# Designing an antibody Fv against a bacterial phenylalanine–tRNA ligase

The target was bacterial phenylalanine–tRNA ligase subunit alpha, possibly a single domain of it.

Target sequence (residues named without a prefix): MPRGQDLLDEAIALISGAGQNELADRLTAQREKFFFKSLAGVPLANKVKKAGTALSGDGTDGNVEAVEALVSEIEDKADAPGTVLT

Starting Fv (heavy chain H: and light chain L:, each numbered sequentially): VH: QVQLQQSGPRLVRPSQTLSLTCAISGDSISKDGIILSWIRQSPSRGLEWLGRTVGGSERVDDYAVSVKSRITVNPDTSRNQFTLQLNSVTPEDTALYYCARSQEEDGDPAAYFEYWGQGTLVTVSS VL: QSALTQPASVSGSPGQSITISCTGTSSDDDDLQEVSWYQQHPDKAPKVLLYEVSERASGVSSRFSGSKSGNTASLTISGLQAEDQADYHCSSLDDDGQIVFGGGTKLTVL

Predicted structure:
Amino acid sequence: MPRGQDLLDEAIALISGAGQNELADRLTAQREKFFFKSLAGVPLANKVKKAGTALSGDGTDGNVEAVEALVSEIEDKADAPGTVLT
Amino acid sequence: QVQLQQSGPRLVRPSQTLSLTCAISGDSISKDGIILSWIRQSPSRGLEWLGRTVGGSERVDDYAVSVKSRITVNPDTSRNQFTLQLNSVTPEDTALYYCARSQEEDGDPAAYFEYWGQGTLVTVSS
Amino acid sequence: QSALTQPASVSGSPGQSITISCTGTSSDDDDLQEVSWYQQHPDKAPKVLLYEVSERASGVSSRFSGSKSGNTASLTISGLQAEDQADYHCSSLDDDGQIVFGGGTKLTVL
């Protein structure tokens, strides 16, 4: 299994387990995007896994907002691939 | 066996563009997930990654922040080679330049350098 | 300066084991990502030994092993041999998607 996708799968499970199913669903939609070919993808997936771990404690509004910001960043990078050669 | 052979000038004047070529034998660079990279080495800075391009249905480029405004890495699939172009060089760009090739596996960005060229010492001097 | 700190030199005798460390500047979690190790003999290009912390590259002896604990990665060379005398470099992927190298370690086999 691709390493970036493994990290994202762990994050999805942590976020879903903390009751944040909408955020988990948004991440699931990004799993197959090519941005994990970019060097930026792995660090970003790891950041969202760490934030998901923090959610499993008590799921405070501050922690949820941090996870949402990271999910949004992943969505933005997944929609902005590198230059396409013609 | 994959082999990388470098070519290009060894002396470049400040403000000019440094251009190096890396030819690959033993595999096609047009395959999906082939990663083509440039690294340089100097006594003062050691090994320094400069950038890479990842081929496939959609090309992905990654560049080191220190050179991002001046660098381009371009594949040439018809010649099975790739180039480094570094604009506006200064003497701080004097280094031994290496090309490298690696292969991503299952979409994971491989952040390592499996095969290396022989190195090209480039001096930037007036 | 280098984002990864390695000792400048290490020495050992034939048959011994030695360990070379590679330490990031971040906190105590898994900040070192995509750790790889390279051997470089004089006037030669680097050669990959390990990638993804502990995976040996094709044709690399099982005498070379890698591990990571916190923000420190380690290369261990067992059964030291004269041809192991070389420079050793670590690299990792930082949080900004930059590949960074350590300063290198000169291994002397005595």
């Amino acid at each position: 299994m691709p390493r970036g996708q493994d990290l994202l799968d762990e994050a999805i499970a942590l976020i879903s387990g903390a009751g944040q199913n909408e955020l988990a669903d948004r991440l699931t939609a990004q799993r197959e995007k090519f941005f994990f070919k970019s060097l930026a993808g792995v660090p970003l997936a790891n950041k969202v896994k760490k934030a998901g771990t923090a959610l499993s404690g008590d799921g405070t509004d501050g922690n949820v907002e941090a996870v949402e910001a990271l999910v949004s960043e992943i969505e933005d990078k997944a929609d902005a691939p590198g230059t396409v050669l013609t | 066996q994959v082999q990388l052979q470098q070519s290009g000038p060894r002396l470049v004047r400040p403000s000019q563009t440094l251009s190096l070529t890396c030819a690959i034998s033993g595999d096609s660079i047009s395959k999906d997930g082939i990663i083509l990279s440039w690294i340089r080495q100097s006594p003062s800075r050691g090994l320094e990654w400069l950038g890479r391009t990842v081929g496939g249905s959609e090309r992905v480029d990654d560049y080191a922040v220190s050179v991002k405004s001046r660098i381009t890495v371009n594949p040439d699939t018809s010649r099975n080679q790739f180039t480094l172009q570094l604009n506006s060089v200064t003497p701080e760009d004097t280094a031994l330049y290496y090309c490298a090739r690696s292969q991503e596996e299952d979409g994971d960005p491989a952040a390592y350098f499996e095969y290396w060229g022989q190195g090209t010492l480039v001096t930037v001097s007036s | 300066q280098s984002a990864l700190t390695q000792p400048a030199s290490v020495s050992g005798s034939p048959g011994q084991s030695i360990t070379i460390s590679c330490t990031g500047t971040s906190s105590d979690d898994d900040d070192l990502q995509e750790v790889s190790w390279y051997q470089q003999h004089p006037d030669k290009a680097p050669k990959v030994l390990l990638y993804e912390v502990s995976e040996r590259a094709s044709g690399v002896s099982s005498r070379f092993s890698g591990s990571k604990s916190g923000n420190t990665a380690s290369l261990t060379i067992s059964g030291l041999q004269a041809e192991d005398q070389a420079d050793y470099h670590c690299s990792s992927l930082d949080d900004d998607g930059q590949i960074v190298f350590g300063g290198g370690t000169k291994l002397t086999v005595l």

All structures and outcomes here were computed, and none was confirmed by experiment.

## The heavy-chain loops

The first substitution, H:Asp108Asn in CDR-H3, was predicted to help binding. The aspartate had rested against target Pro2 and Arg3 and hydrogen-bonded to the Arg3 backbone, whereas the neutral asparagine only grazed Arg3. The pose shifted, bringing L:Gln33 against Asn46 and L:Leu93 against Val42, while H:Asp62 eased away from Ser38. The benefit may have come from this reseating, since position 108 itself lost contact. This design became the current lead.

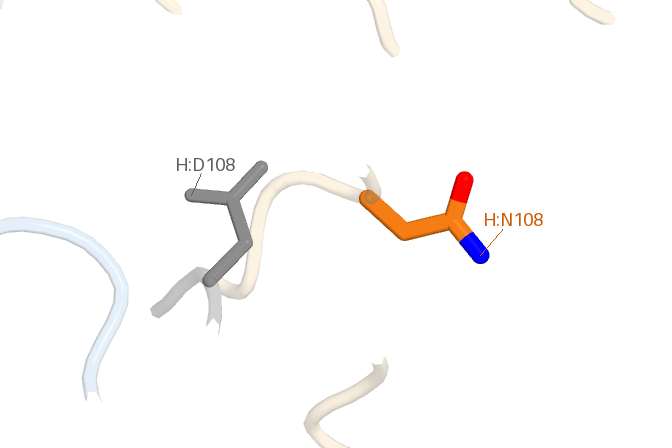
H:Asp108Asn overlaid in the new pose, with the old side chain gray and the new one orange; target residues, blue in close-ups, are too distant to appear. Only one of the repeated predictions is pictured each time, with dashes for its possible hydrogen bonds; the text follows the consensus of the predictions, so the two can differ.

Swapped into the current lead, H:Val60Leu in CDR-H2 impaired predicted binding. Valine had nestled against target Phe34, Lys37 and Ser38. Leucine kept Phe34 and Lys37 but missed Ser38, and L:Gln33 lost its packing against Asn46. Leucine is also hydrophobic but branches farther from the backbone, which probably suited this patch less well.

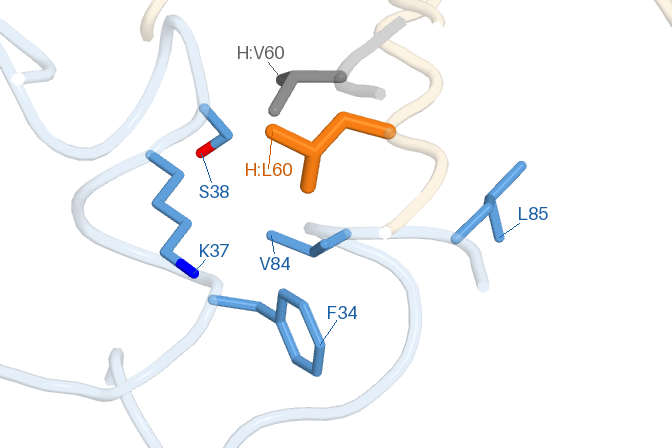
H:Val60Leu beside target Phe34, Lys37 and Ser38.

The design carrying H:Glu104Gln in CDR-H3 fell far short of the current lead in modelled binding. Glutamate had only brushed target Pro2. Glutamine hydrogen-bonded to the Phe36 backbone and leaned on Lys37 in a shifted pose. H:Arg52 and H:Asp62 gained hydrogen bonds, but the salt bridges from H:Glu58 to Lys37 and from L:Glu34 to Arg3 disappeared. Removing the charge may have favored a poorer overall placement.

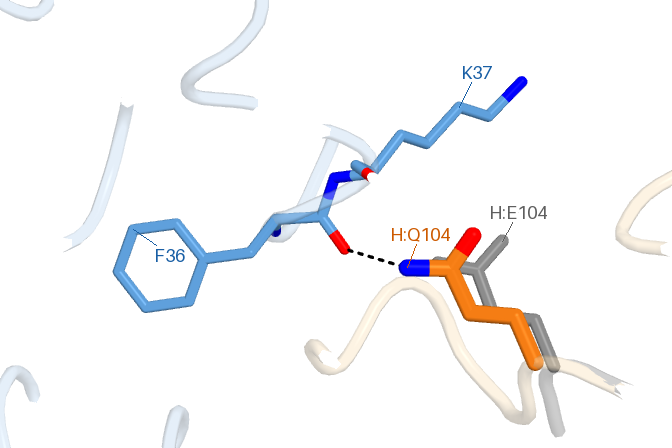
H:Glu104Gln overlaid in the new pose, with target Phe36 and Lys37.

Variant H:Glu104Asp behaved in the prediction much like the current lead and was not kept. The shorter acid made no steady target contact, and H:Asp62 settled against Ser38. Together with the glutamine result, this suggested that negative charge mattered more at position 104 than direct contact.

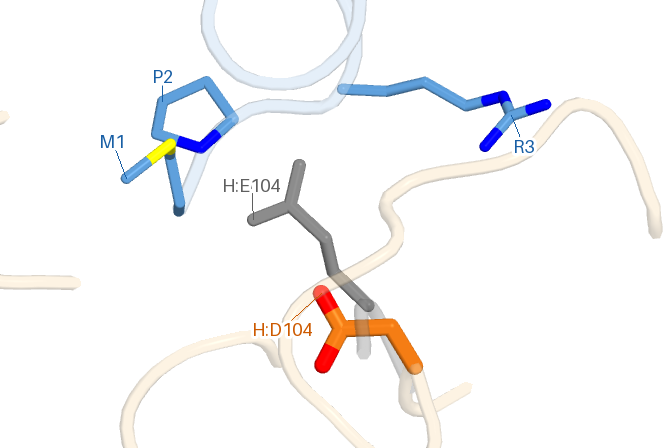
H:Glu104Asp with target Met1, Pro2 and Arg3.

## The light-chain loops near target Pro43

L:Gly97Asn in CDR-L3 appeared to hurt predicted binding severely. Glycine had sat just within reach of target Leu39, Ala40 and Pro43. With asparagine, the complex could not be placed reliably, leaving no new contacts to interpret. The loop may have needed glycine's small size or backbone freedom.

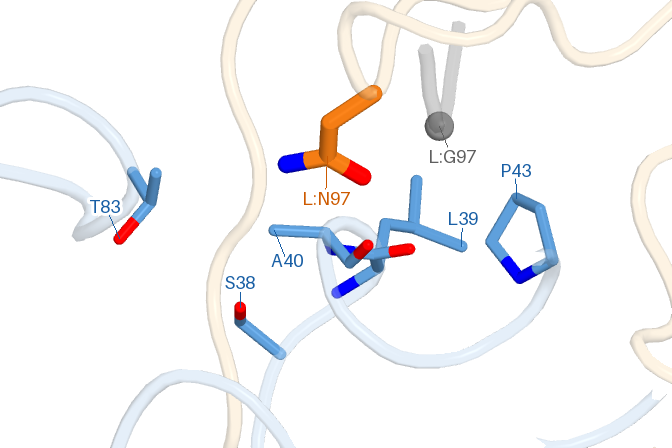
L:Gly97Asn with target Leu39, Ala40 and Pro43.

Introduced into the current lead, L:Gln33Asp in CDR-L1 boosted predicted binding. Glutamine had lain against target Pro43 and Asn46, hydrogen-bonding to Asn46 and the Pro43 backbone. Aspartate kept a hydrogen bond to Asn46 and added a salt bridge to Lys50. Meanwhile, L:Asp28 paired with Lys47 and H:Asp62 regained contact with Ser38. Another acid plausibly complemented the positive lysines on this helix. The design became the current lead, with H:Asp108Asn retained.

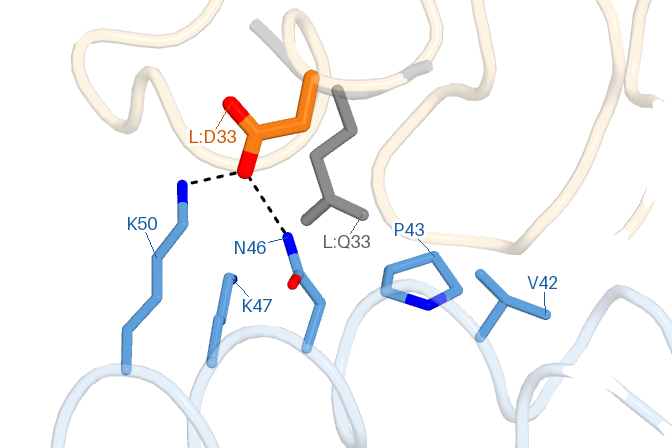
L:Gln33Asp facing target Pro43, Asn46, Lys47 and Lys50.

## CDR-H2 and the acidic stretch of CDR-L1

With H:Val60Gln, the binder was predicted to underperform the current lead by a wide margin. Glutamine still touched target Phe34 and Ser38 but lost valine's contact with Lys37. The pose moved, separating L:Asp28 from Lys47 and breaking the hydrogen bond between L:Asp33 and Asn46. A longer, polar side chain was probably a poor partner for the nonpolar surface around Phe34.

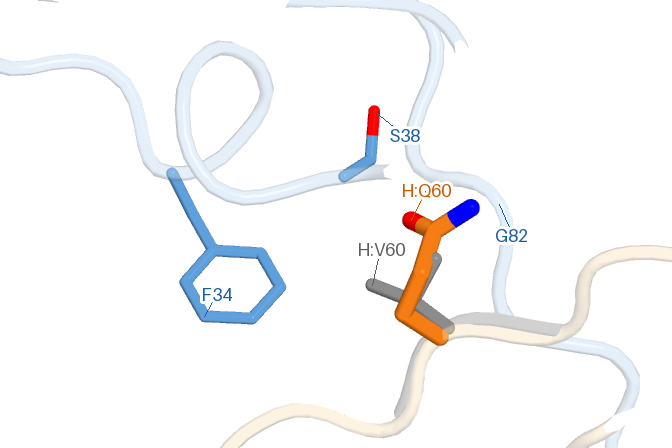
H:Val60Gln overlaid in the new pose, with target Phe34, Ser38 and Gly82.

Variant L:Asp30Leu in CDR-L1 was modelled as a weaker binder. Aspartate had formed a salt bridge with target Lys50, while leucine found no lasting partner. In the shifted pose, L:Leu32 met Pro43 and Asn46, but L:Asp33 lost its hydrogen bond to Asn46 and the heavy chain lost packing at Lys37 and Ser38. The result was consistent with Lys50 favoring acidic neighbors.

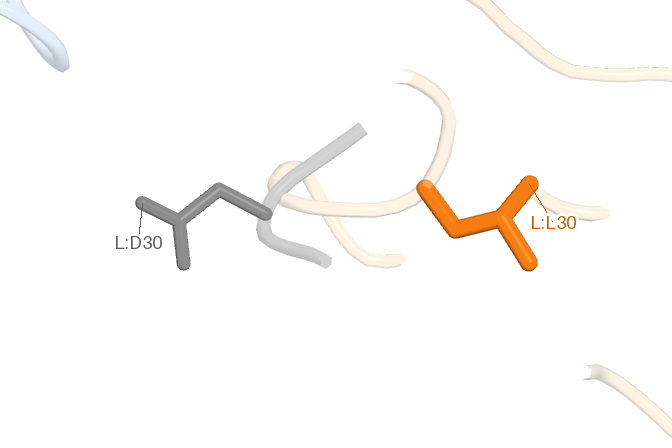
L:Asp30Leu overlaid in the new pose, with no target residue near enough to draw.

L:Asp28Trp, in the same loop, seemed neutral for predicted binding and was not carried forward. The salt bridge to target Lys47 vanished, and tryptophan made no stable contact. L:Asp33 also lost its bonds to Asn46 and Lys50. However, L:Asp31 moved against Lys50, and the positive L:Lys68 no longer sat close to that lysine, which may have offset the losses.

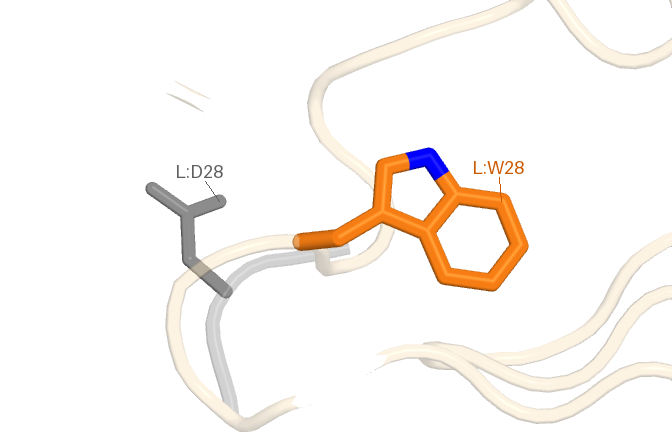
L:Asp28Trp overlaid in the new pose, with no target residue in drawing range.

Placed in the current lead, H:Val60Phe weakened computed binding. Like leucine, phenylalanine touched target Phe34 and Lys37 but gave up Ser38. A new hydrogen bond from H:Glu104 to the Arg3 backbone did not make up the difference. The site appeared to reward shape more than hydrophobic bulk.

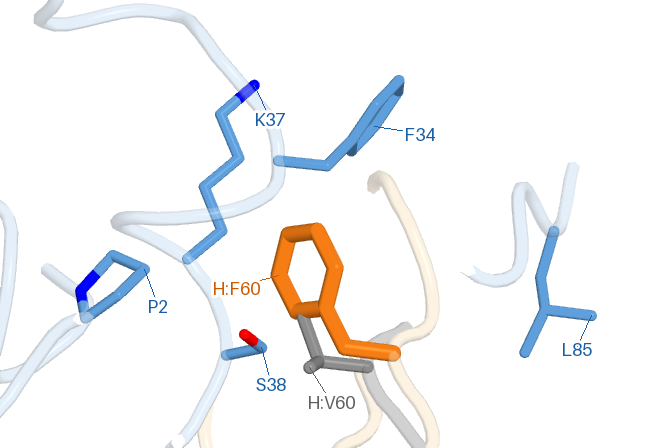
H:Val60Phe beside target Phe34, Lys37 and Ser38.

## CDR-L3 and target Leu39

The design carrying L:Gly97Phe trailed the current lead badly in predicted binding. Where glycine had skimmed the surface, phenylalanine pressed against target Leu39, Ala40, Pro43, Leu44 and Lys77. The pose shifted, creating heavy-chain bonds to Lys37 and Arg3 but breaking those from H:Glu58 to Lys37 and from L:Asp33 to Asn46. Since both a polar and an aromatic replacement fared poorly, a side chain here probably disturbed the loop's shape or close approach.

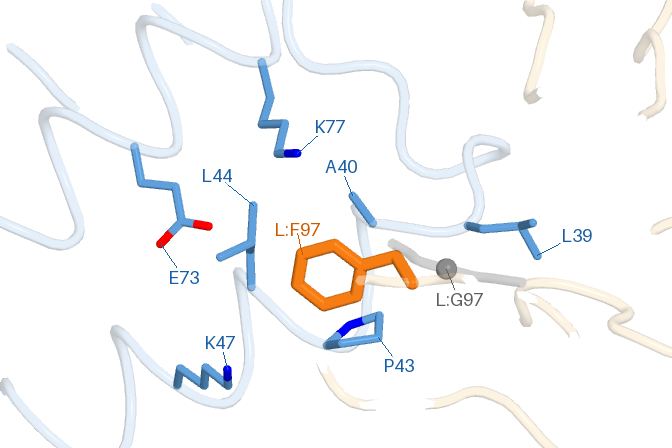
L:Gly97Phe among target Leu39, Ala40, Pro43, Leu44 and Lys77.

Variant L:Ile99Tyr, also in CDR-L3, came out as a poorer predicted binder. Both isoleucine and tyrosine lay against target Leu39, and no other contact changed, so the contacts did not explain the drop. An aliphatic side chain may simply have fitted the leucine better than a broad ring.

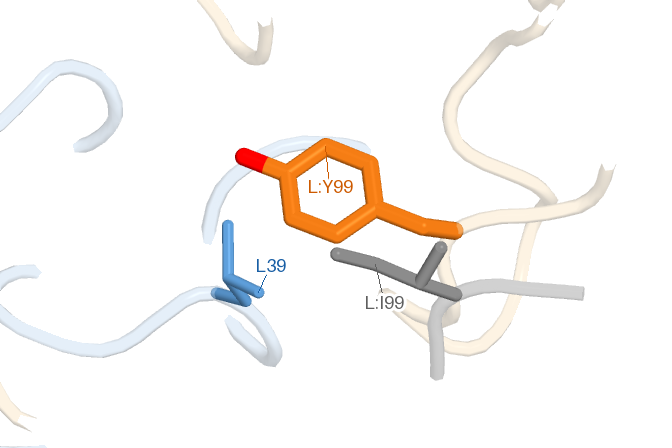
L:Ile99Tyr next to target Leu39.

## CDR-H2 between target Phe34 and the C-terminal tail

H:Asp61Leu looked neutral for modelled binding and was not adopted. The aspartate's backbone had hydrogen-bonded to target Thr83. Leucine also made a backbone bond there and added packing against Thr83 and Leu85. H:Arg59 and H:Pro75 engaged Leu85 too, while L:Leu93 let go of Leu39. The extra contact with the tail brought no net gain, perhaps because of that trade.

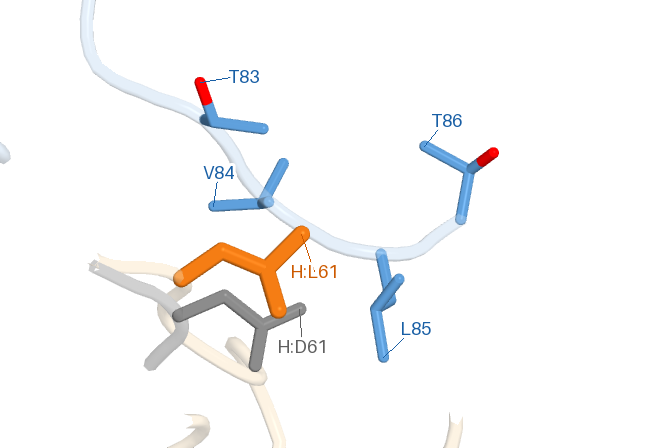
H:Asp61Leu alongside target Thr83, Val84, Leu85 and Thr86.

Swapping H:Val60Ala into the current lead reduced predicted binding. Alanine reached target Phe34 but neither Lys37 nor Ser38, although H:Glu58 drew closer to Lys37. A lone methyl group was probably too small to cover the patch that valine had spanned.

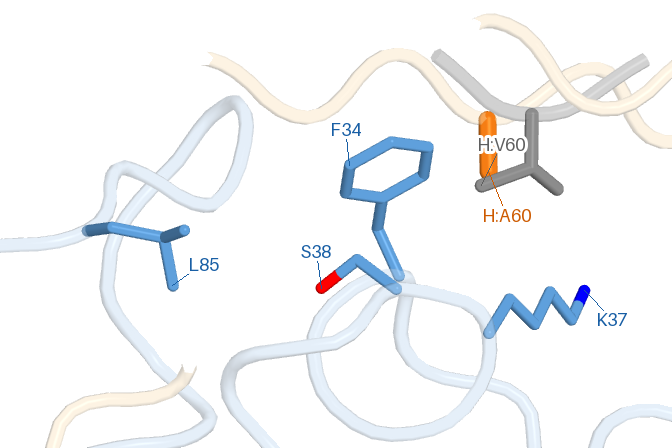
H:Val60Ala with target Phe34, Lys37 and Ser38.

The binder bearing H:Arg52Trp in CDR-H2 was predicted to bind far less well than the current lead. Both side chains touched target Leu39, but with tryptophan the pose changed. Framework residue H:Trp49 came off Leu39, and H:Val60 lost Lys37 and Ser38. The rigid ring may have crowded its neighbors away from the target, where flexible arginine had left them room.

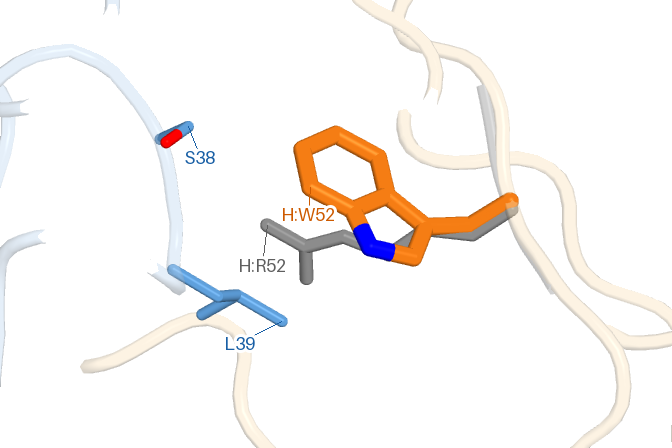
H:Arg52Trp overlaid in the new pose, with target Ser38 and Leu39.

## Around target Arg3

Variant L:Glu34Tyr in CDR-L1 was computed to bind about as well as the current lead, which stayed in place. Glutamate's salt bridge to target Arg3 gave way to tyrosine contacts with Val42 and Asn46, including a hydrogen bond to the latter. H:Asp62 also slipped off Ser38. The gains and losses apparently balanced.

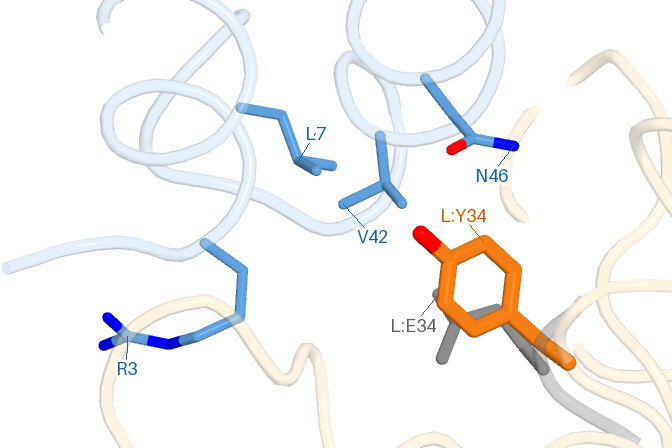
L:Glu34Tyr with target Arg3, Val42 and Asn46.

H:Asn108Trp in CDR-H3 was predicted to hurt binding sharply. Asparagine had hardly met target Arg3, whereas tryptophan spread across Arg3, Gly4, Phe36 and Val42. The pose shifted, costing L:Asp28 and L:Asp95 their salt bridges to Lys47, and L:Asp33 its hydrogen bond to Asn46. As with the original aspartate, closer contact here seemed to come at the light chain's expense.

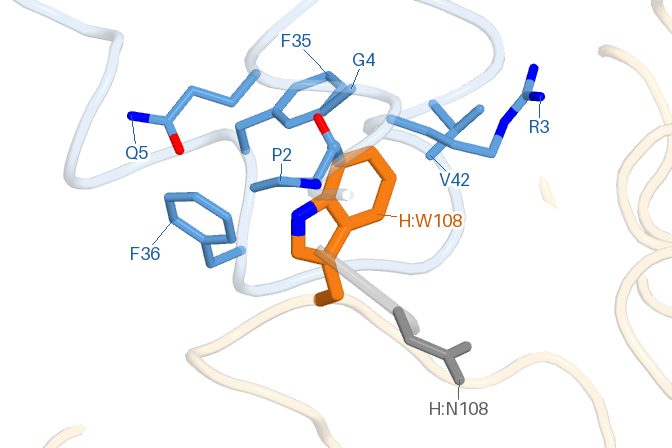
H:Asn108Trp overlaid in the new pose, with target Arg3, Gly4, Phe36 and Val42.

## The whole interface

The best design combined H:Asp108Asn and L:Gln33Asp. Its predicted binding was far better than that of the starting Fv, although its interface was modelled with only moderate confidence.

Final sequence: VH: QVQLQQSGPRLVRPSQTLSLTCAISGDSISKDGIILSWIRQSPSRGLEWLGRTVGGSERVDDYAVSVKSRITVNPDTSRNQFTLQLNSVTPEDTALYYCARSQEEDGNPAAYFEYWGQGTLVTVSS VL: QSALTQPASVSGSPGQSITISCTGTSSDDDDLDEVSWYQQHPDKAPKVLLYEVSERASGVSSRFSGSKSGNTASLTISGLQAEDQADYHCSSLDDDGQIVFGGGTKLTVL

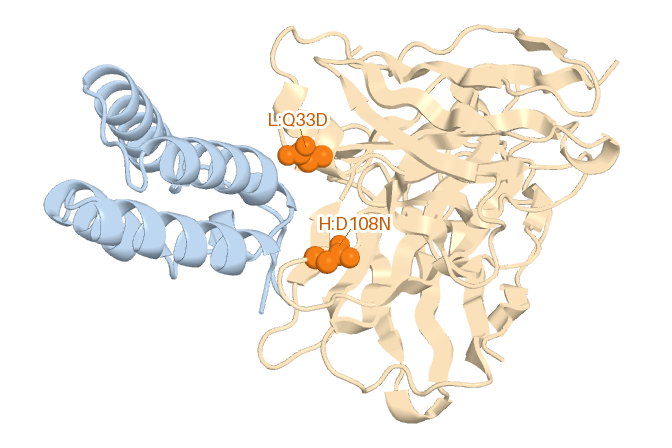
The final complex, with the target pale blue, the binder pale orange, and the H:Asp108Asn and L:Gln33Asp side chains as orange spheres.

The predictions favored a close fit around target Leu39, supplied by H:Trp49, H:Arg52, H:Asp62, L:Leu93 and L:Ile99. Beside it, the patch formed by Phe34, Lys37 and Ser38 preferred the compact, branched H:Val60 to every smaller, larger or polar replacement tried.

They also favored acids facing the target's lysines: L:Asp30 and L:Asp33 at Lys50, L:Asp28 and L:Asp95 at Lys47, and H:Glu58 at Lys37. Not every salt bridge was essential, since L:Asp28 and the Arg3 partner L:Glu34 could each be replaced with little predicted change. In CDR-H3, the preference was for either acid at position 104 and a modest, neutral asparagine at 108.

The predictions argued against replacing L:Gly97 or putting large aromatic rings in place of H:Arg52, H:Val60, H:Asn108 or L:Ile99. Against this target, they rewarded a snug fit and complementary charge over added bulk.